The target is the lasso peptide biosynthesis B2 protein from Nitrospiraceae, and the binder is an 81-residue minibinder.

Target sequence: MMQNTLHRLTELSRIDWVLLPQLALASYALRIAVRMMSLPQLTRLLVSVSASPAFSVLPFPHSRCTAPKLITLAEKVVRILHRRNCCLTRSLLIFWLLKTRRESAQLLIGVSMHAAVFESHAWIMHNGEVVADSPGLVRRFISLQSF

Starting binder sequence: DDEDEQRLALFNAIKNMPEKEQLKELLELAVKAFNKSVEVKNEKTAELTAQGIILLAKKLGDDDKEEEFKKKYEALKKARQ

The predicted pose of the binder on its target:
């Protein structure tokens, strides 16, 4: 386990190392923002930021890697840095990245009644597929809202 | 999932859900989940679910259910301390 993680870290490109601190900062900013504003306000803000000529270059230089690579880096940043399954933060980060790349992104929030336990979850659909999350887990949730 | 993120996701979904029929269906589901969580003594789930029921009842204009679950929520918080 640790040896595989270290091996993967040594395979990161120079561009990955430039992107990672920006993704980390963005993840913390999103955790704060979701506590300060409603989710529709935040998703509209992220769309606006992603469309702005001044801000659409962030995270710099995202244009030099593929969208799947950005999603992978974002998932890793959230998993490592927050040390928990932070589904809403992860979904918001990926939502912003995909919108910045002019790609489809639908953020979903759902609930589960499995074993009479009421749980909620957030995830991203991209081109009809769940990204950076388990499709099997997501299928157990009833979608309540999308953005 | 982080309990705090689950709560934020749920509250944001409920606050911004426009259709009363979906809210009514979710309220019925949430009450069933609350009763089961109390039965199995899952205090954390019971607290989260009660908070959701309060918000749902408020949005639906069900003052009786809102007040009922405010009392239940406060009782659960006291018991946890």
């Amino acid at each position: 386990m640790m040896q595989n993680t270290l091996h993967r870290l040594t395979e990161l490109s120079r561009i990955d190392w430039v992107l990672l601190p920006q993704l980390a900062l963005a993840s913390y900013a999103l955790r704060i923002a979701v506590r300060m504003m409603s989710l529709p306000q935040l998703t509209r803000l992220l769309v606006s930021v992603s469309a702005s000529p001044a801000f659409s270059v962030l995270p710099f230089p995202h244009s030099r890697c593929t969208a799947p690579k950005l999603i992978t880096l974002a998932e890793k940043v959230v998993r490592i840095l927050h040390r928990r399954n932070c589904c809403l933060t992860r979904s918001l980060l990926i939502f912003w990245l995909l919108k910045t790349r002019r790609e489809s992104a639908q953020l979903l929030i759902g609930v589960s009644m499995h074993a009479a336990v009421f749980e909620s979850h957030a995830w991203i659909m991209h081109n009809g597929e769940v990204v950076a999350d388990s499709p099997g887990l997501v299928r157990r949730f009833i979608s309540l809202q999308s953005f | 999932d982080d309990e705090d993120e689950q709560r934020l996701a749920l509250f944001n979904a409920i606050k911004n859900m426009p259709e009363k029929e979906q809210l009514k269906e979710l309220l019925e589901l949430a009450v069933k989940a609350f009763n089961k969580s109390v039965e199995v003594k899952n205090e954390k789930t019971a607290e989260l679910t009660a908070q959701g029921i309060i918000l749902l009842a408020k949005k639906l204009g069900d003052d009786d259910k809102e007040e009922e679950f405010k009392k239940k929520y406060e009782a659960l918080k006291k018991a946890r301390q």

Every structure here, and every gain, loss or lack of change, is a computational estimate, not a laboratory measurement.

## Trial 1: positions 8 and 12

Leu8→Ile and Asn12→Gln both fall on the binder's first helix. In the starting design, Leu8 packs against target Arg35, while the Asn12 side chain hydrogen-bonds to the backbone of target Leu39 and rests on that residue.

Together, the changes make predicted affinity rise, and both are carried forward. Ile8 now also meets Val34 and Leu88, and Gln12 hydrogen-bonds to the backbone of Val34, Met37 and Leu39. Glutamine's extra length probably helps it reach more of these groups, though the pair was tested only together.

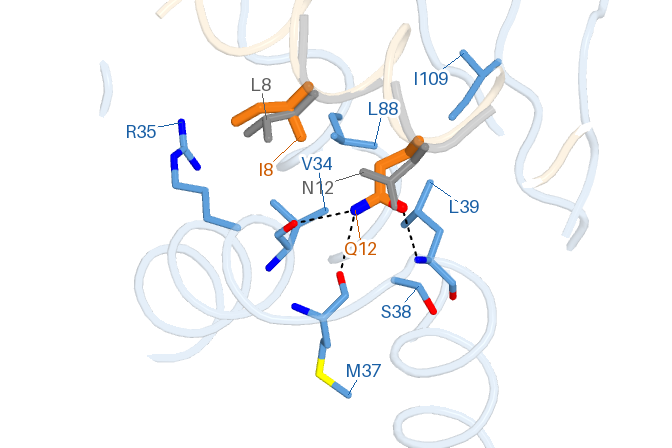
Leu8→Ile and Asn12→Gln near target Val34, Arg35, Met37 and Leu39, with the old side chains gray, the new ones orange and the target's residues blue. The close-ups each come from a single predicted structure, whose polar contacts are dashed; the discussion ignores those that don't recur across predictions.

## Trial 2: positions 4 and 22

The next changes are Asp4→Glu, on helix 1, and Gln22→Lys, on helix 2. Asp4 forms a salt bridge with target Arg35; Gln22 sits near target Leu144 without firm contact.

The modelled interaction gets stronger, and this becomes the best design so far. Glu4 keeps the salt bridge, while the Lys22 side chain gains a hydrogen bond to the backbone of Leu144. That added polar contact may contribute, but the gain can't be divided between the two changes.

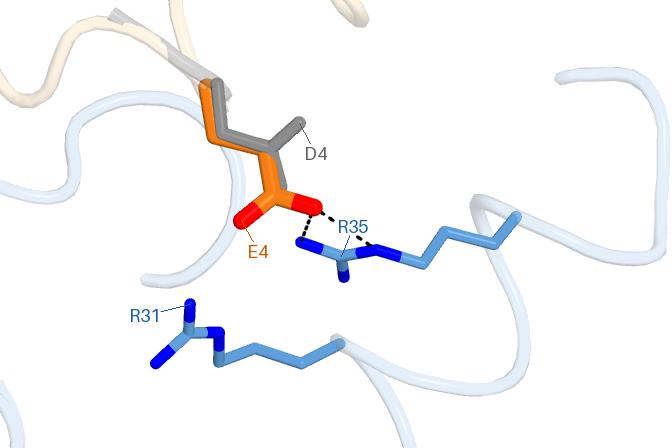
Asp4→Glu beside target Arg31 and Arg35.

## Trial 3: position 45

Thr45→Ser is a single change on helix 3, where Thr45 packs against target Phe118.

The new design scores above the best so far and replaces it. The Ser45 side chain now hydrogen-bonds to the backbone of Phe118. Serine keeps threonine's hydroxyl but drops its methyl group, and the smaller side chain may settle more easily into a position where it can form that bond.

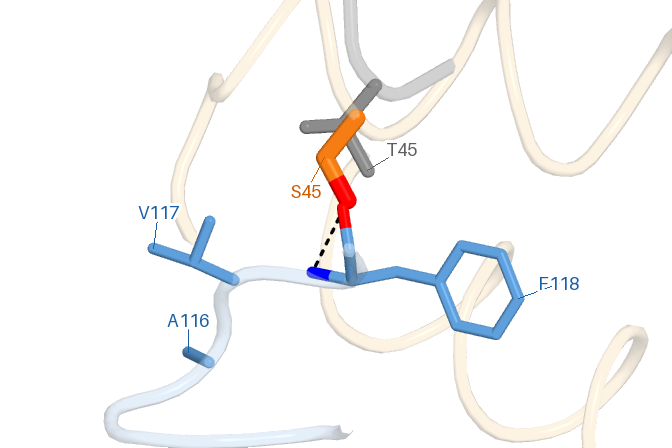
Thr45→Ser near target Ala116, Val117 and Phe118.

## Trial 4: positions 5 and 48

Glu5→Leu is on helix 1 and Leu48→Tyr on helix 3. The Glu5 side chain hydrogen-bonds to target Thr89 and to the backbone of Cys87, Leu88 and Thr89, and it also packs against Cys86 and Leu88. Leu48 packs against Phe118.

Predicted affinity falls sharply, so neither change is kept. The model no longer settles on a trustworthy placement, leaving no new contacts to interpret. Leucine can't form Glu5's hydrogen bonds, which is a plausible part of the loss, but Tyr48 may share the blame.

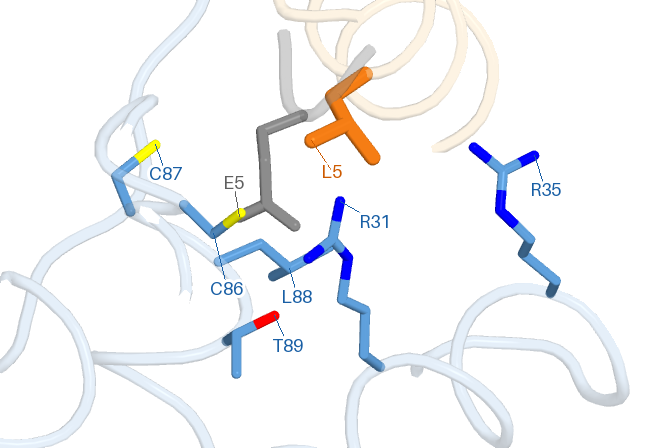
Glu5→Leu near target Cys86, Cys87, Leu88 and Thr89.

## Trial 5: positions 6, 8 and 48

Three changes arrive together: Gln6→Leu and Ile8→Val on helix 1, and Leu48→Ile on helix 3. Gln6 packs against target Glu119 and hydrogen-bonds with Ser120 through both its backbone and its side chain. Ile8 touches Val34, Arg35 and Leu88, and Leu48 touches Phe118.

The prediction is essentially unchanged, and the best design so far stays in place. The binder shifts on the target: Leu6 packs against Ile109, Ser120 and His121, Val8 loses steady contact, and Ile48 stays on Phe118. New contacts from Asp2 to Leu88 and Thr89 may offset what is lost elsewhere.

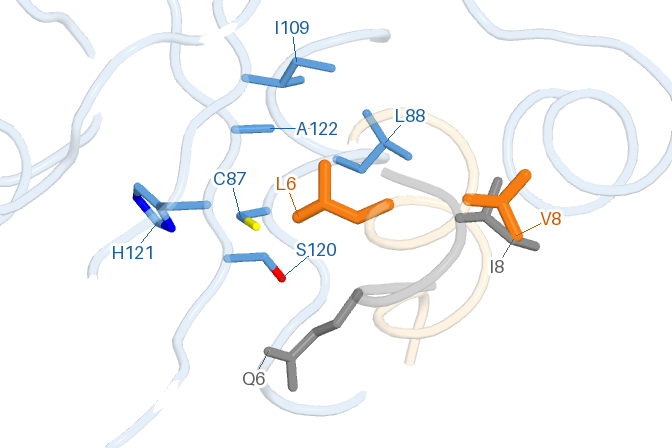
Gln6→Leu and Ile8→Val near target Leu88, Ile109, Ser120 and His121, with the old binder laid onto the new pose.

## Trial 6: positions 26 and 33

Both changes are on helix 2: Leu26→Val and Ala33→Arg. Leu26 packs against target Leu144, and Ala33 lies against Met113 and Phe118.

The predicted effect is strongly negative, and the changes are dropped. No reliable pose emerges, so the contacts can't explain the result. A likely contributor is Arg33, which would put a long, charged side chain where a small one had faced hydrophobic residues.

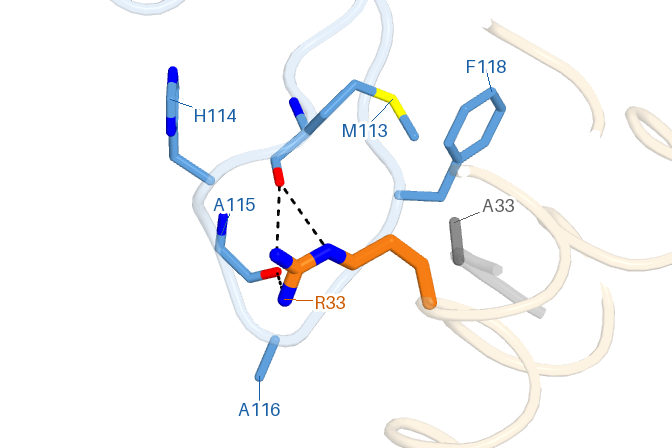
Ala33→Arg near target Met113, Ala116 and Phe118.

## Trial 7: positions 36 and 49

Lys36→Ile is on helix 2 and Thr49→Ala on helix 3. Lys36 packs against target Met113 and Ala116, and Thr49 against Phe118.

Predicted affinity is higher, and both changes join the best design so far. The two new residues keep the same neighbors, while Leu48 gains contact with Glu119. Replacing a charged and a polar side chain with nonpolar ones probably suits this hydrophobic patch, although the pair leaves their separate effects unknown.

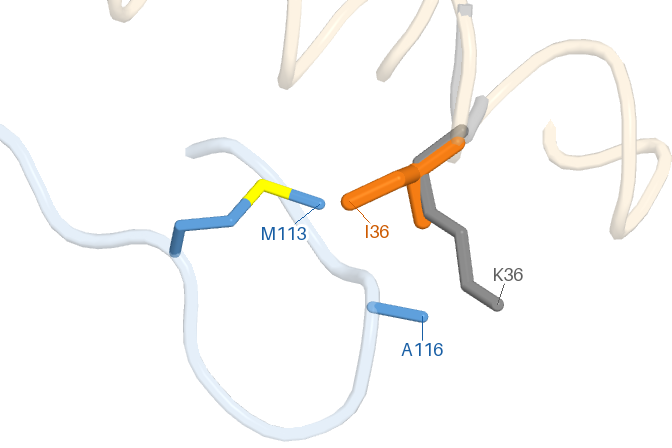
Lys36→Ile against target Met113 and Ala116.

## Trial 8: positions 4 and 13

Glu4→Leu and Ala13→Leu are both on helix 1. Glu4 forms salt bridges with target Arg31 and Arg35, and Ala13 packs against Ile109, Leu144 and Gln145.

This version scores below the best so far, which is retained. Leu4 is left only loosely near the two arginines, while Leu13 keeps Ala13's contacts. Leucine has no charge to pair with arginine, so the lost salt bridges may matter, but the larger side chain at 13 can't be ruled out as a cause.

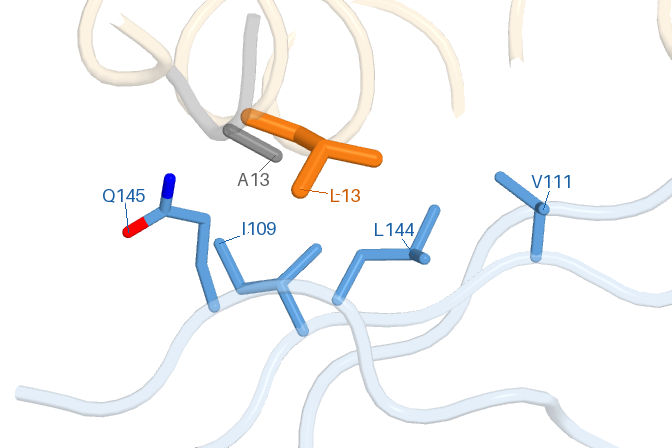
Ala13→Leu near target Ile109, Leu144 and Gln145.

## Trial 9: position 13

Here Ala13→Pro is tested alone, in the middle of helix 1. Ala13 again starts in contact with target Ile109, Leu144 and Gln145.

The modelled interaction becomes much weaker, and Ala13 stays. Pro13 touches the same target residues, but contacts elsewhere on the binder disappear, including a hydrogen bond from Glu5 to the backbone of Thr89. Proline tends to disrupt helices, so the damage probably lies in the helix's shape more than at position 13 itself.

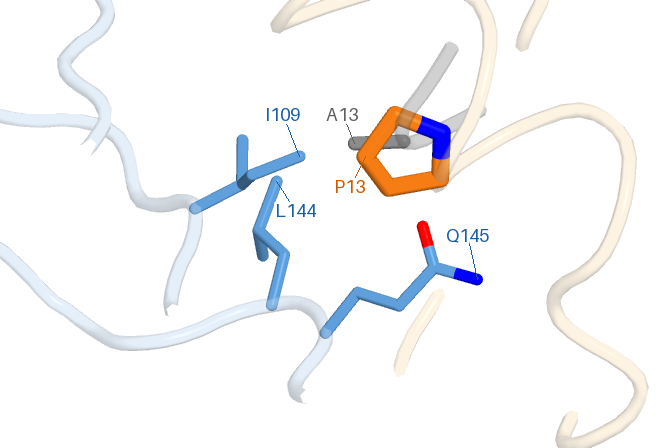
Ala13→Pro near target Ile109, Leu144 and Gln145.

## Trial 10: position 16

Asn16→Ser changes a residue near the end of helix 1. Asn16 packs against target Pro40 and Phe147, and its backbone hydrogen-bonds to Gln145.

The prediction barely moves, so the change isn't adopted. Ser16 keeps the backbone hydrogen bond and the contact with Phe147, but no longer packs against Pro40. Because the bond comes from the backbone, it may depend little on which side chain is present.

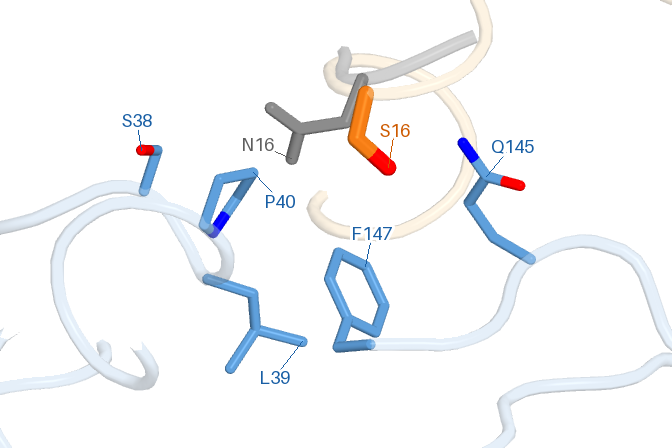
Asn16→Ser near target Pro40, Gln145 and Phe147.

## Trial 11: positions 16 and 17

Asn16→Trp is paired with Met17→Thr in the adjoining loop. Asn16 has the contacts just described, and Met17 packs against target Leu144.

Predicted affinity falls, and the best design so far stands. Trp16 retains all of Asn16's contacts, but Thr17 only hovers near Leu144 and Gln145. Threonine is smaller and more polar than methionine, which may weaken the hydrophobic contact, though the bulky tryptophan could also contribute.

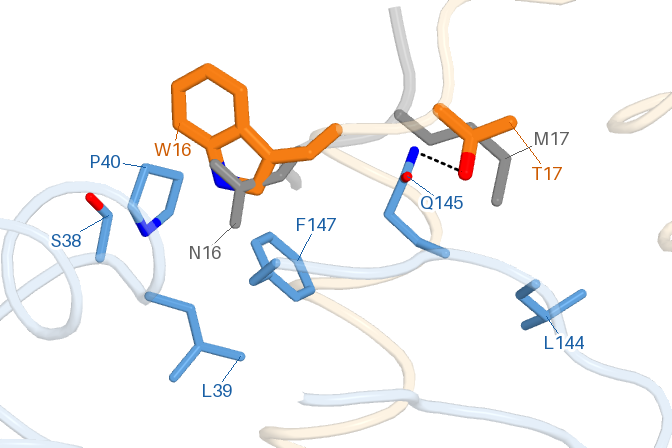
Asn16→Trp and Met17→Thr near target Pro40, Leu144, Gln145 and Phe147.

## Trial 12: positions 13 and 16

Ala13→Glu is combined with Asn16→Ser, the change tried alone in trial 10. Ala13 packs against target Ile109, Leu144 and Gln145; Asn16 touches Pro40 and Phe147 and bonds to Gln145 through its backbone.

The predicted effect is heavily negative, and neither change is kept. The model offers no dependable pose. Since Asn16→Ser made little difference by itself, suspicion falls on Glu13, which would bring a negative charge toward the hydrophobic Ile109 and Leu144.

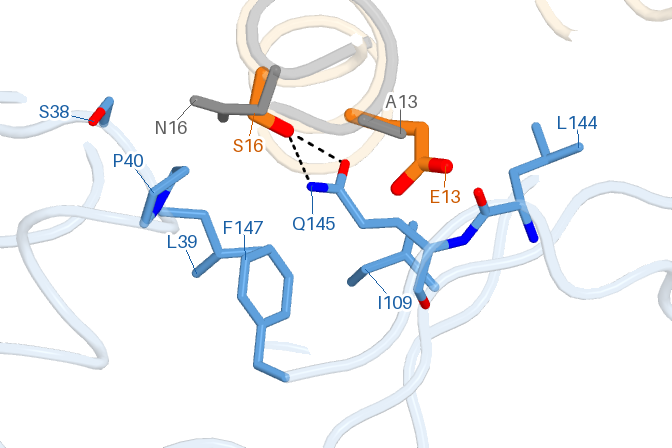
Ala13→Glu and Asn16→Ser near target Pro40, Ile109, Leu144 and Phe147.

## Trial 13: positions 12 and 49

Gln12→Lys is on helix 1 and Ala49→Leu on helix 3. The Gln12 side chain hydrogen-bonds to the backbone of target Val34, Met37 and Leu39, and Ala49 packs against Phe118.

Predicted affinity is far lower, so Gln12 and Ala49 remain. Again the pose can't be trusted, and the contacts give no explanation. Lysine at 12 adds a positive charge and leucine at 49 adds bulk; either could be at fault.

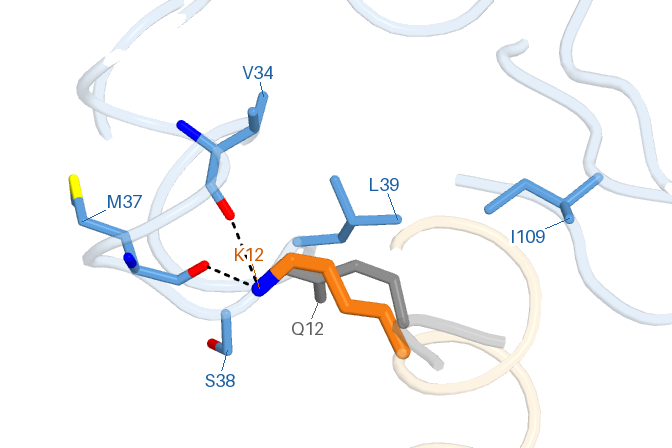
Gln12→Lys near target Val34, Met37, Ser38 and Leu39.

## Trial 14: positions 1 and 2

Asp1→Ser and Asp2→Gly alter the loop before helix 1. Asp1 packs against target Cys87 and hydrogen-bonds to His121, while Asp2 shares a backbone-to-backbone hydrogen bond with Asn85.

There is no meaningful change in the prediction, and the best design so far is kept. Ser1 and Gly2 now lie only loosely near Asn85. The lost contacts seem to have counted for little, perhaps because they sit at the binder's flexible end.

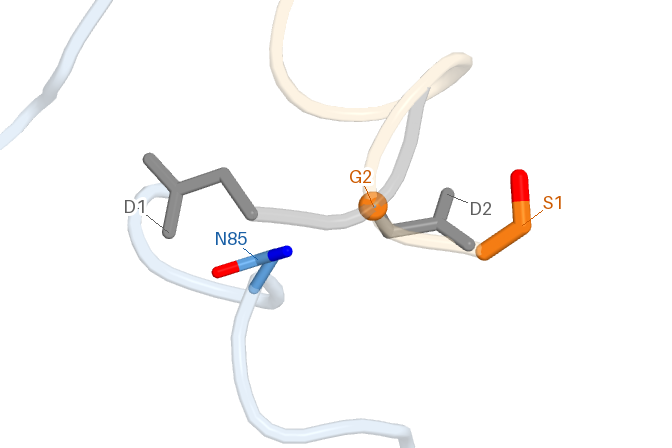
Asp1→Ser and Asp2→Gly near target Asn85, with the old binder laid onto the new pose.

## Trial 15: positions 1, 29 and 37

Asp1→Ser returns, now with Leu29→Phe and Ser37→Thr on helix 2. Asp1 touches target Cys87 and His121. Leu29 is only loosely near Val111 and Ile142, as is Ser37 near Met113, Ala116 and Phe118.

The modelled interaction gets stronger, and all three changes are carried forward. Phe29 packs against Val111, Met113, Phe118 and Ile142; Thr37 packs against Met113; and the Ser1 side chain hydrogen-bonds to the backbone of Asn85. Phenylalanine's larger hydrophobic surface is a likely contributor, but the trial doesn't isolate it.

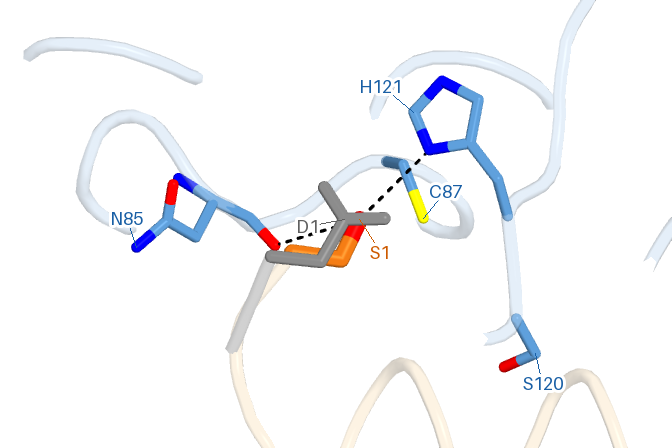
Asp1→Ser near target Asn85, Cys87 and His121.

## Trial 16: positions 7 and 48

Arg7→Tyr is on helix 1 and Leu48→Trp on helix 3. Arg7 has only a loose association with target Ser120, and Leu48 packs against Phe118 and Glu119.

The result scores far below the best so far and is set aside. Tyr7 gains no firm contact, Trp48 keeps Phe118 but loses Glu119, and some contacts made by Glu4, Glu5 and Gln6 vanish. The two bulky rings may fit poorly, though the contacts don't show which one matters more.

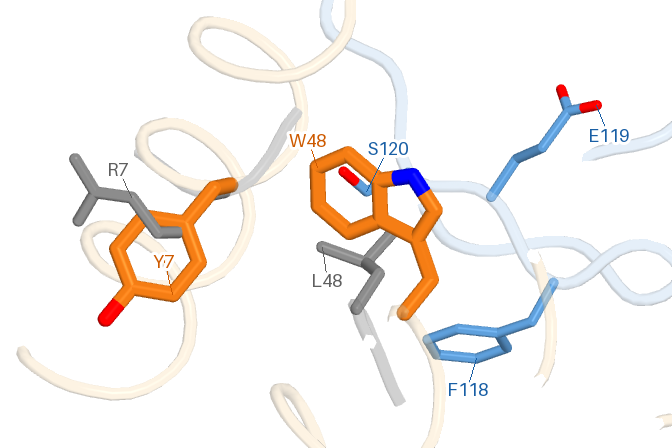
Arg7→Tyr and Leu48→Trp near target Phe118, Glu119 and Ser120.

## Trial 17: positions 12 and 49

Both positions from trial 13 are changed again, this time as Gln12→Glu and Ala49→Phe. Gln12 still hydrogen-bonds to the backbone of target Val34, Met37 and Leu39, and Ala49 still packs against Phe118.

Predicted affinity drops steeply, and the changes are rejected. Glu12 keeps its hydrogen bond to Leu39 but loses those to Val34 and Met37. Phe49 gains contact with Met113, yet Phe29 loses Val111. The weaker hydrogen bonding at 12 may be one cause, with the added bulk at 49 another candidate.

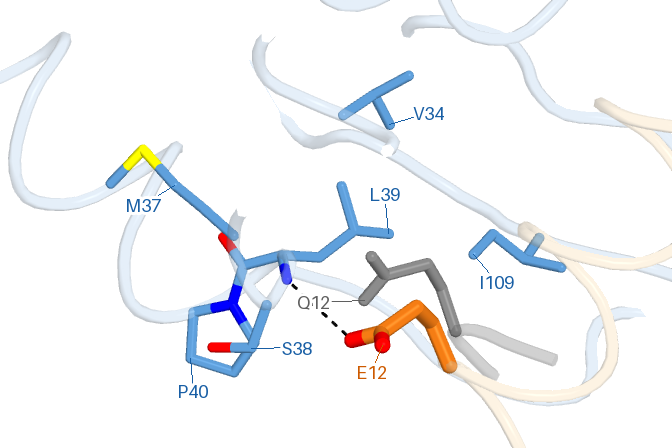
Gln12→Glu near target Val34, Met37, Ser38 and Leu39.

## Trial 18: positions 5 and 6

Glu5→Met and Gln6→Leu are neighbors on helix 1. The Glu5 side chain hydrogen-bonds around target Cys87, Leu88 and Thr89, while Gln6 packs against Glu119 and bonds with Ser120.

The predicted effect is strongly negative, so both original residues stay. The binder shifts: Met5 packs against Val34 and Arg35, Leu6 reaches Ile109, Ser120 and His121, and Glu4 loses its salt bridge with Arg35. Neither new side chain can replace the lost polar contacts, a probable but shared cause.

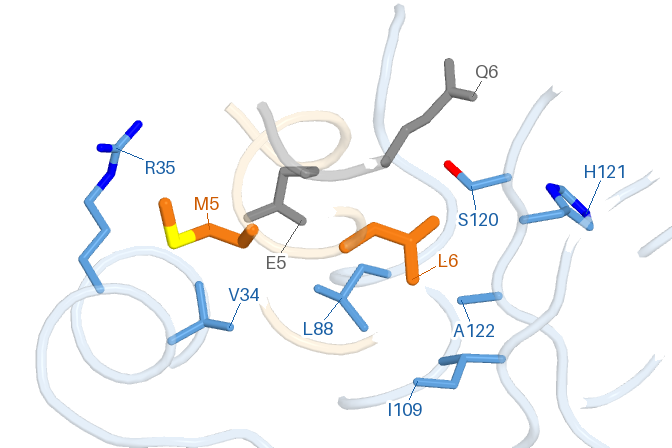
Glu5→Met and Gln6→Leu near target Val34, Arg35, Ser120 and His121, with the old binder laid onto the new pose.

## Trial 19: position 9

Ala9→Gly is a single change on helix 1, where Ala9 packs against target Ile109.

Predicted affinity is about the same, and Ala9 is retained. Gly9 is only loosely near Leu88 and Ile109. Losing one methyl group removes little surface, which may be why the effect is so small.

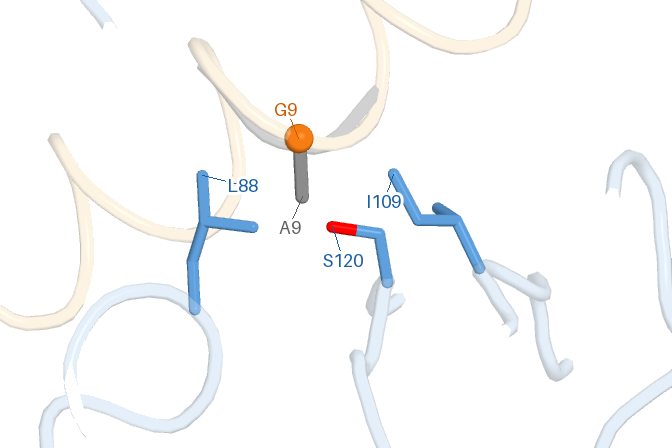
Ala9→Gly near target Leu88 and Ile109.

## The final design

The overall best is the design from trial 15, predicted to be far better than the start.

Final binder sequence: SDEEEQRIALFQAIKNMPEKEKLKELLEFAVKAFNITVEVKNEKSAELAAQGIILLAKKLGDDDKEEEFKKKYEALKKARQ

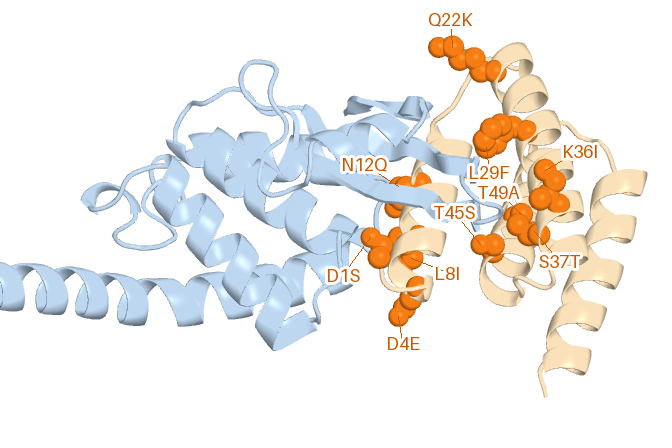
The whole final complex, with the target pale blue, the binder pale orange and the side chains that differ from the start as orange spheres.

## What this target wants from a binder

The predictions favor a polar helix 1 edge. Position 4 suits an acidic residue facing target Arg31 and Arg35, and position 5 a glutamate that hydrogen-bonds around Cys87 to Thr89. Both hydrophobic replacements at 5 did far worse, though always with a partner change. Position 12 favors a neutral glutamine reaching the backbone of Val34, Met37 and Leu39; both charged versions fared badly, but each came with a larger residue at 49.

Position 13 calls for small alanine. Proline is the clearest change to avoid, having failed alone, while glutamate and leucine look unfavorable in combinations. Positions 9 and 16 tolerate a smaller residue without gaining from it.

Helices 2 and 3 meet a hydrophobic surface around Met113, Ala116 and Phe118. Here the predictions favor phenylalanine at 29, isoleucine at 36 and alanine at 49, with serine at 45 supported by a trial of its own. Arginine at 33, large side chains at 49 and aromatic rings at 48 are best avoided, with the caution that none was tested alone.